# N-acetyltransferase domain-containing protein: minibinder variants

Target, N-acetyltransferase domain-containing protein: MSLDPGSAAIIQLAWARRLGLDDGAFARALETGERITRVDDSAHSVEFVRLFGSSALVGPQWALDAAAGISDEEMAQHVTLLTITRTHGGHGQGSAALFFADDLPLLQTAEELTVSHGNPEAIELEGLCPPDDVNEVGLSDLENRYTIIHDDEGQRMPVACGAYSEWEGILAHMGVLVAPEWRRRGLGSLAASVAAHEALASGLTLQWRTDVSNKGSLATARSLGFSTGGIHTSVLLGQVR

Starting binder, the first parent sequence: MEEIFDFDAIEKRDEKALKKLIEEAEEYAKKFEEKDPEDLEELRKFLKKFKKNGNLTYKERRSLRRFLFFLKLFEKKK

The structures and the outcomes below are computed estimates of interface quality, and none of them has been tested by experiment.

## Helix 1 and helix 3

The first variant carried lysine in place of Phe7, histidine in place of Arg61 and leucine in place of Arg66. It was predicted to be severely damaging, so the parent sequence stayed as it was. In the parent, the binder's Phe7, on helix 1, packed among target residues including Leu106, Leu107 and Val194. On helix 3, Arg61 hydrogen-bonded to the backbone of target Ala201, while Arg66 paired with target Asp102 and lay against target Ile10 and Ile170. The variant had no dependable modelled placement, so its new contacts could not be read. Histidine is shorter than arginine and may not have reached Ala201, but the blame could not be assigned to one substitution.

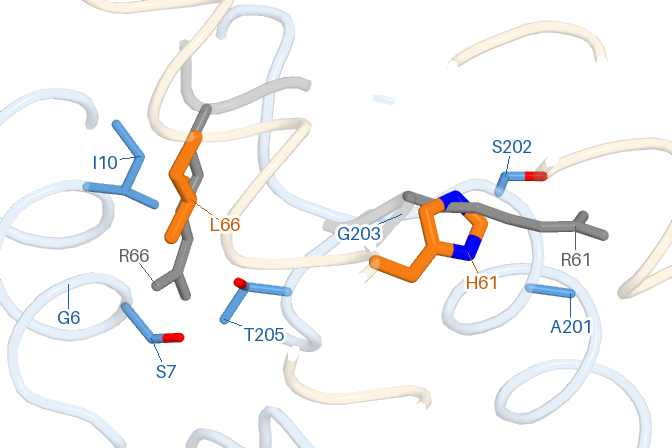
Close-up of histidine in place of Arg61 and leucine in place of Arg66, with old side chains gray, new ones orange and target residues, including Ser7, Ile10 and Ala201, blue. Only one of the repeated predictions is pictured each time, with dashes for its possible hydrogen bonds; the text follows the consensus of the predictions, so the two can differ.

The next variant combined glutamate in place of Asp8, valine in place of Arg13 and isoleucine in place of Leu73. Predicted binding was essentially unchanged, and the parent sequence was kept. Binder residues 8 and 73 had made only marginal contacts, the first near target Leu106 and Gln108, the second near target Leu13, Arg17 and Asp23. Ile73 settled against target Arg17. Valine gave up the salt bridge between Arg13 and target Glu198 without a visible penalty, which suggests that this charge pair mattered little in this setting.

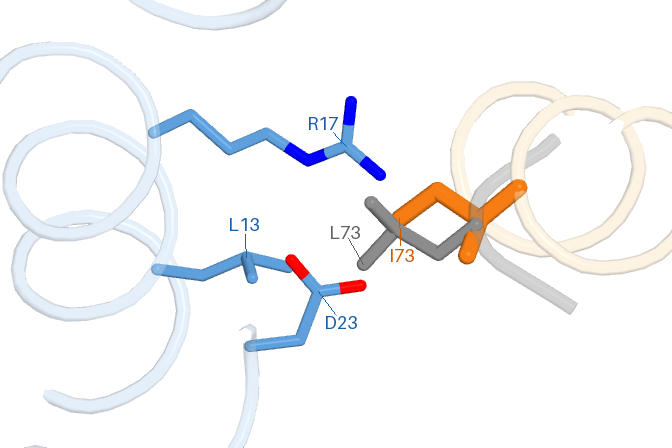
Close-up of isoleucine in place of Leu73, with target Leu13, Arg17 and Asp23.

Another variant placed tyrosine at Ile4, lysine at Arg66 and tyrosine at Phe69. The modelled interface deteriorated badly, and the parent sequence was retained. On the binder's N-terminal strand, Tyr4 lost the packing of Ile4 on target Glu112. Lys66 kept only its contact with target Ile10, losing the salt bridge with target Asp102 and the hydrogen bonds to target Ser7 and Thr205. Tyr69, in contrast, gained hydrogen bonds to target Arg17 and to the backbone of target Glu168. The contacts did not explain so large a drop, nor which substitution caused it.

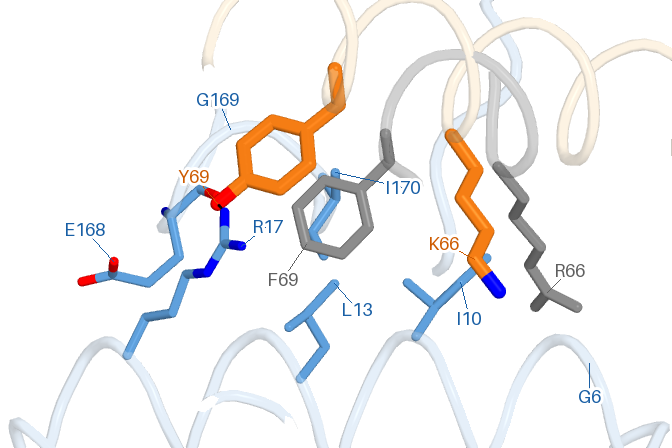
Close-up of tyrosine in place of Phe69 and lysine in place of Arg66, with target residues including Ile10, Arg17 and Glu168.

Tyrosine in place of Phe7, tyrosine in place of Arg62 and asparagine in place of Phe70 came next. Together they were predicted to be strongly harmful, and none was carried forward. In the parent, Arg62 on helix 3 formed a salt bridge with target Asp4 and hydrogen-bonded to the backbone of target Asp102, while Phe70 packed on target Ile10 and Leu13. No reliable placement emerged for the variant. Polar asparagine was probably a poor partner for those two nonpolar target residues, though the other substitutions may have contributed.

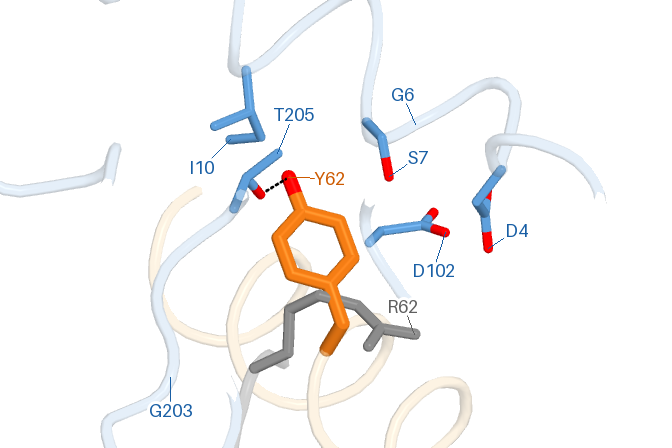
Close-up of tyrosine in place of Arg62, with target residues including Asp4, Ser7 and Asp102.

## The loop at residue 5 and its helical neighbors

This variant had tyrosine in place of Phe5, phenylalanine in place of Arg61 and methionine in place of Arg65. It was predicted to impair binding greatly, leaving the parent sequence in place. The binder's Tyr5 held the position well: it kept its backbone pairing with target Leu113 and its packing on target Val115 and Val194, and added a hydrogen bond to target Glu198. The losses were on helix 3. Phe61 no longer bonded to the backbone of target Ala201, and Met65 lost a salt bridge with target Glu166 and a hydrogen bond to the backbone of target Ser202. Uncharged methionine could not pair with Glu166, which may be part of the reason.

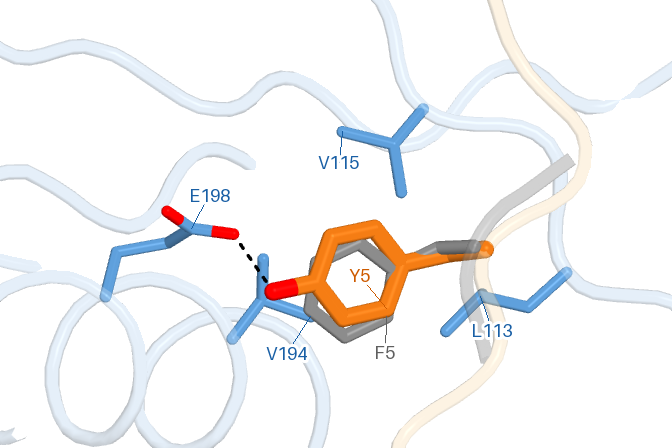
Close-up of tyrosine in place of Phe5, with target Leu113, Val115, Val194 and Glu198.

A further variant put arginine at Glu2, asparagine at Arg62 and arginine at Phe70. Predicted binding was sharply reduced, and the parent sequence did not change. Glu2, on the N-terminal strand, had formed a salt bridge with target Arg156, Arg62 had paired with target Asp4, and Phe70 had packed on target Ile10 and Leu13. The model gave no trustworthy placement for the replacements. Neutral asparagine could not replace the charge pairing with Asp4, a likely but unproven contributor.

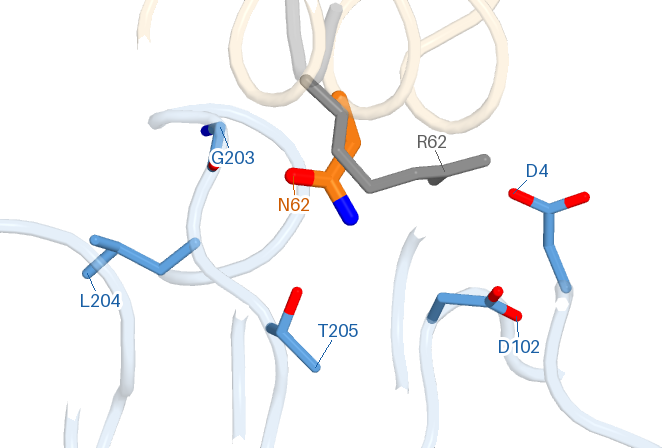
Close-up of asparagine in place of Arg62, with target residues including Asp4, Asp102 and Leu204.

Methionine in place of Phe5, lysine in place of Ala17 and aspartate in place of Arg61 made up the following variant. It was predicted to be very damaging and was set aside. The parent's Phe5 had packed on target Leu113, Val115, Val194 and Glu198, and its small Ala17, on helix 1, had rested on target Ser202. Once more the modelled complex was too uncertain to show new contacts. Lysine may simply have been too large for the place alanine occupied, although the variant did not separate this from the other changes.

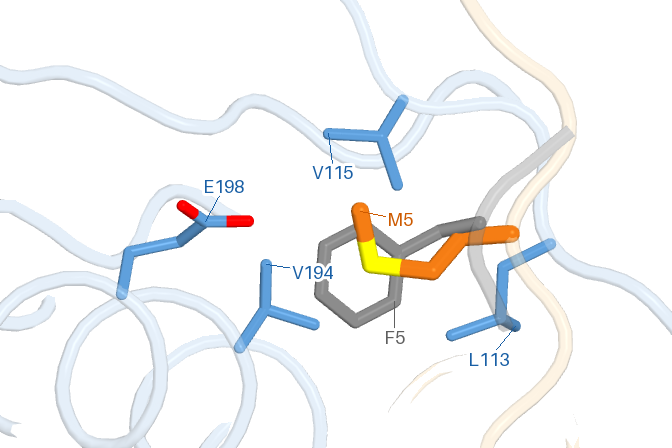
Close-up of methionine in place of Phe5, with target Leu113, Val115, Val194 and Glu198.

## The N-terminal strand

Aspartate in place of Glu3, glutamate in place of Phe7 and glutamate in place of Lys16 were tested together. The set was predicted to be tolerated, with no real change, so the parent sequence stood. Asp3 lost the strand pairing of Glu3 with target Val115 and its hydrogen bond to target His117. Glu7 lost all of Phe7's nonpolar packing, and residue 16 touched nothing steadily before or after. The binder's Arg13 gained packing on target His117 and Glu198. Even so, the contacts did not explain why losing Phe7 cost so little.

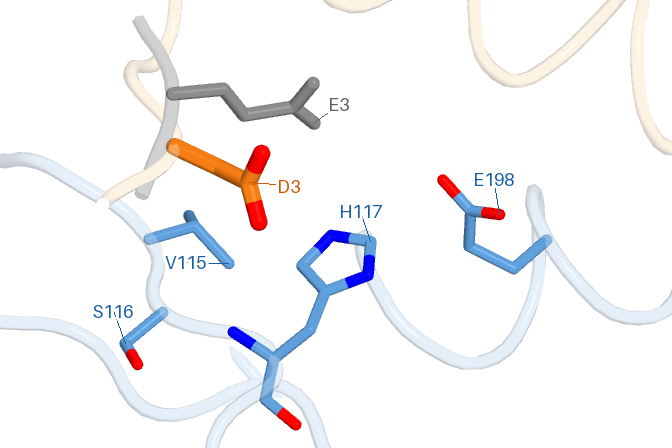
Close-up of aspartate in place of Glu3, with target Val115, Ser116, His117 and Glu198.

The variant that followed had phenylalanine in place of Glu2, phenylalanine in place of Ile4 and leucine in place of Arg66. These substitutions were predicted to be harmless overall, but brought no gain, and the parent sequence remained. Phe2 gave up the salt bridge with target Arg156 and only grazed target Thr114. Phe4 made similarly light contact with target Leu113 and Thr114. Leu66 lost Arg66's polar contacts but still packed on target Ile10, a nonpolar match that may have softened the loss.

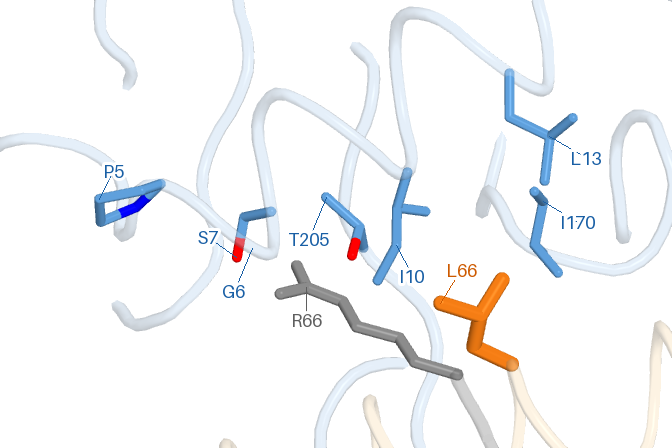
Close-up of leucine in place of Arg66, with target residues including Ser7, Ile10 and Ile170.

Next came tryptophan in place of Ile4, tyrosine in place of Phe5 and leucine in place of Arg66. This variant was predicted to improve binding, and all of its substitutions passed into the new parent sequence. Trp4 packed on target Glu112, as Ile4 had. Tyr5 kept its backbone bond with target Leu113 and its packing on target Val115 and Val194, adding target Leu190. Leu66 packed on target Ile10 and Ile170. Nonpolar leucine suited those isoleucines, a plausible source of the gain, but no variant isolated it. Both Tyr5 and Leu66 had also appeared in damaging combinations.

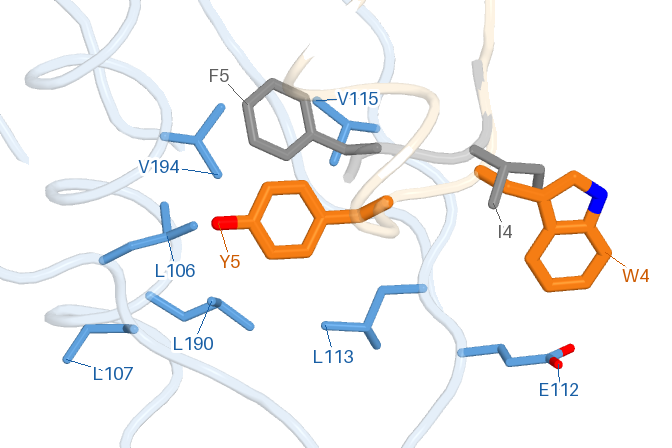
Close-up of tyrosine in place of Phe5 and tryptophan in place of Ile4, with target residues including Glu112, Leu113 and Val194.

## Helical contacts around residues 13, 61 and 69

Against this parent, a variant carried lysine in place of Arg13, leucine in place of Ala17 and glycine in place of Phe69. It was predicted to be highly damaging, and the parent sequence was kept. Arg13 had formed a salt bridge with target Glu198 and a hydrogen bond to target His117, Ala17 had packed on target Ala201 and Ser202, and Phe69 had packed on target Leu13, Arg17, Gly169 and Ile170. The variant's own placement was unreliable. Glycine has no side chain with which to replace Phe69's packing, a probable contributor among several.

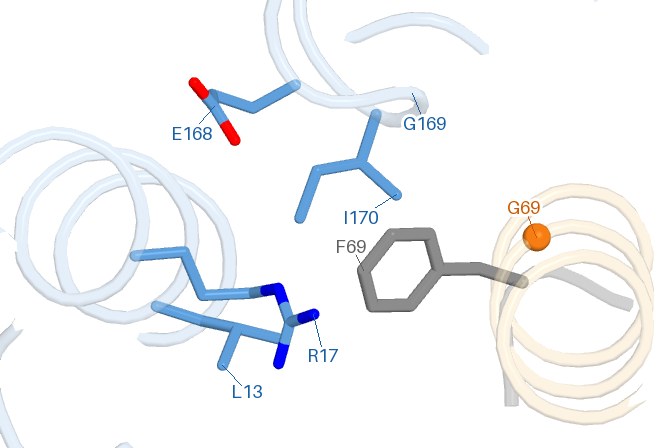
Close-up of glycine in place of Phe69, the variant laid onto the parent's pose, with target residues including Leu13, Arg17 and Ile170.

Tyrosine in place of Trp4, glutamine in place of Arg61 and tyrosine in place of Arg62 followed. The modelled interface deteriorated severely, so these changes were dropped. Tyr4 gained a hydrogen bond to target Arg156 and packed on target Thr114 and Ser116, but left target Glu112. Gln61 lost the bond to the backbone of target Ala201. Tyr62 bonded to target Ser7 and Thr205, yet neutral tyrosine could not restore Arg62's salt bridge with target Asp102, which may have weighed against it. The whole binder also shifted, so the effects could not be separated.

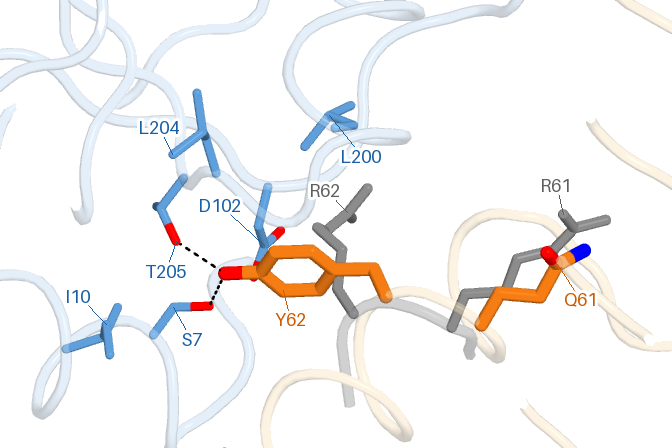
Close-up of tyrosine in place of Arg62 and glutamine in place of Arg61, the old binder laid onto the new pose, with target residues including Ser7, Asp102 and Leu200.

Another variant used asparagine at Arg13, lysine at Tyr58 and phenylalanine at Leu73. It was predicted to be strongly harmful, and the parent sequence was unaltered. Tyr58, on helix 3, had packed on target Leu200 and Ala201, while Leu73 had rested on target Arg17. No dependable placement was found for the new side chains. Replacing an aromatic ring with charged lysine beside Leu200 and Ala201 was a likely weakness, though not one shown separately.

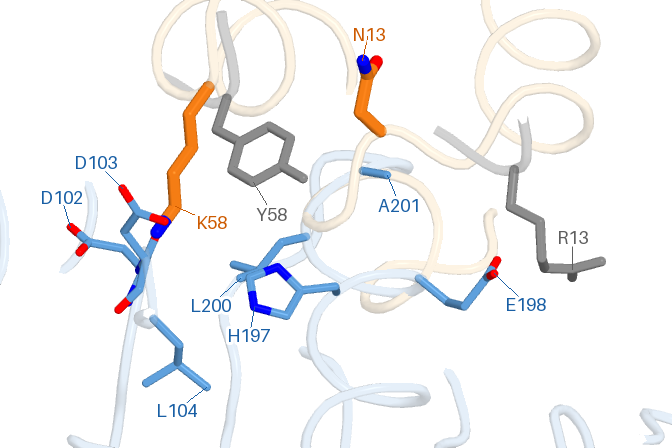
Close-up of lysine in place of Tyr58 and asparagine in place of Arg13, the variant laid onto the parent's pose, with target residues including Glu198, Leu200 and Ala201.

Aspartate in place of Glu3, threonine in place of Ile10 and tyrosine in place of Leu73 were then combined. Predicted binding was about the same, and the parent sequence was retained. Asp3 lost the strand pairing with target Val115, Thr10 lost Ile10's packing on target Leu106, and Tyr73 still lay on target Arg17. Meanwhile the binder's Trp4 gained packing on target Thr114, Val115 and Ile149, which may have offset the losses.

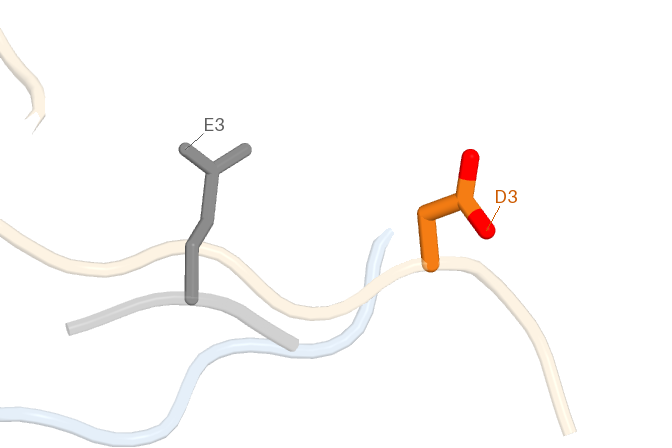
Close-up of aspartate in place of Glu3, the old binder laid onto the new pose, with no target residue close enough to be drawn.

## The strand and loop at residues 2 to 6

This variant had phenylalanine in place of Glu2, glycine in place of Tyr5 and serine in place of Asp6. It was predicted to be advantageous, and its substitutions entered the parent sequence. Glu2 had paired with target Arg156 but lain near the like charge of target Glu121. Phe2 instead packed on target Val115, Tyr146 and Val194. Gly5 gave up Tyr5's packing, while its backbone bonded to target Thr109 and Glu112. Ser6 also hydrogen-bonded to target Glu112, where Asp6 had made no steady contact. Phenylalanine's nonpolar ring suited the two valines, a reasonable explanation for some of the gain, but the substitutions were not tested apart.

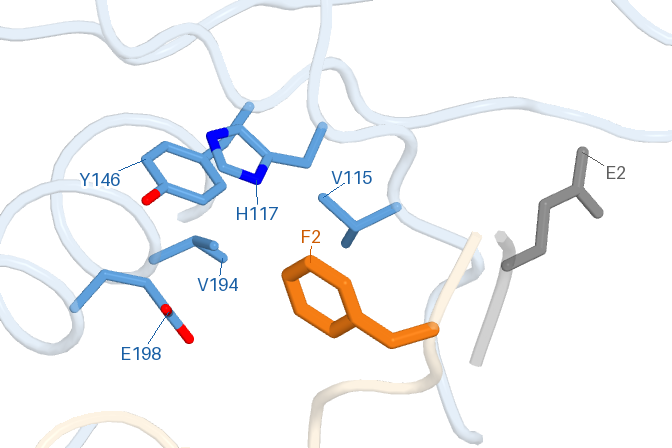
Close-up of phenylalanine in place of Glu2, the old binder laid onto the new pose, with target residues including Val115, Tyr146 and Val194.

## The final sequence

The best sequence overall was this one, with Phe2, Trp4, Gly5, Ser6 and Leu66. Its predicted binding was greatly improved over the start.

Final binder: MFEWGSFDAIEKRDEKALKKLIEEAEEYAKKFEEKDPEDLEELRKFLKKFKKNGNLTYKERRSLRLFLFFLKLFEKKK

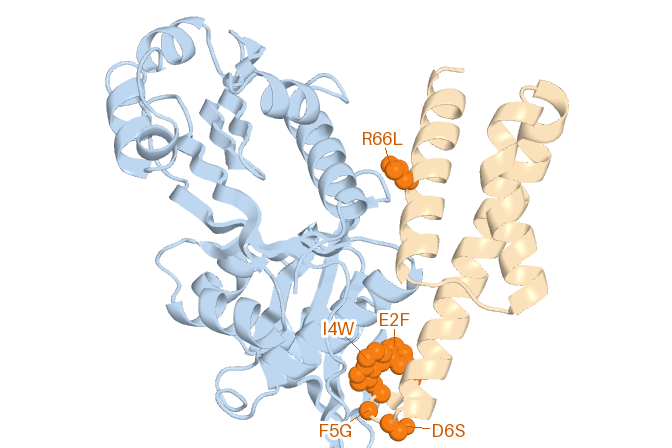
The whole final complex, with the target pale blue, the binder pale orange and the side chains that differ from the start as orange spheres.

## What this target wants from a binder

At the N-terminal strand, the predictions favored nonpolar aromatics: Phe2 against target Val115, Tyr146 and Val194, and Trp4 against target Leu113, Val194 and His197. Their value depended on context, since Phe2 brought no gain in an earlier combination. Gly5 and Ser6 worked as part of the final set, bonding to the target loop around Thr109 and Glu112.

On helix 3, the predictions favored keeping arginine at 61, 62 and 65, where it met the backbone of target Ala201, the acidic Asp4 and Asp102, and Glu166. Every variant that changed any of them fared far worse, though always alongside other substitutions. Aromatics at 58, 69 and 70 deserved the same caution. Leu66 fitted beside target Ile10, but its record was mixed.

On helix 1, a small residue at 17 looked prudent, because both larger replacements came in damaging variants. Position 13 was less clear: valine was tolerated, while lysine and asparagine appeared in harmful sets. Position 7 was also unsettled. Conservative changes at 3 and 8 were tolerated, as was threonine at 10.

The predictions therefore advised against removing the helix 3 arginines, putting polar or charged residues at 70, or adding bulk at 17.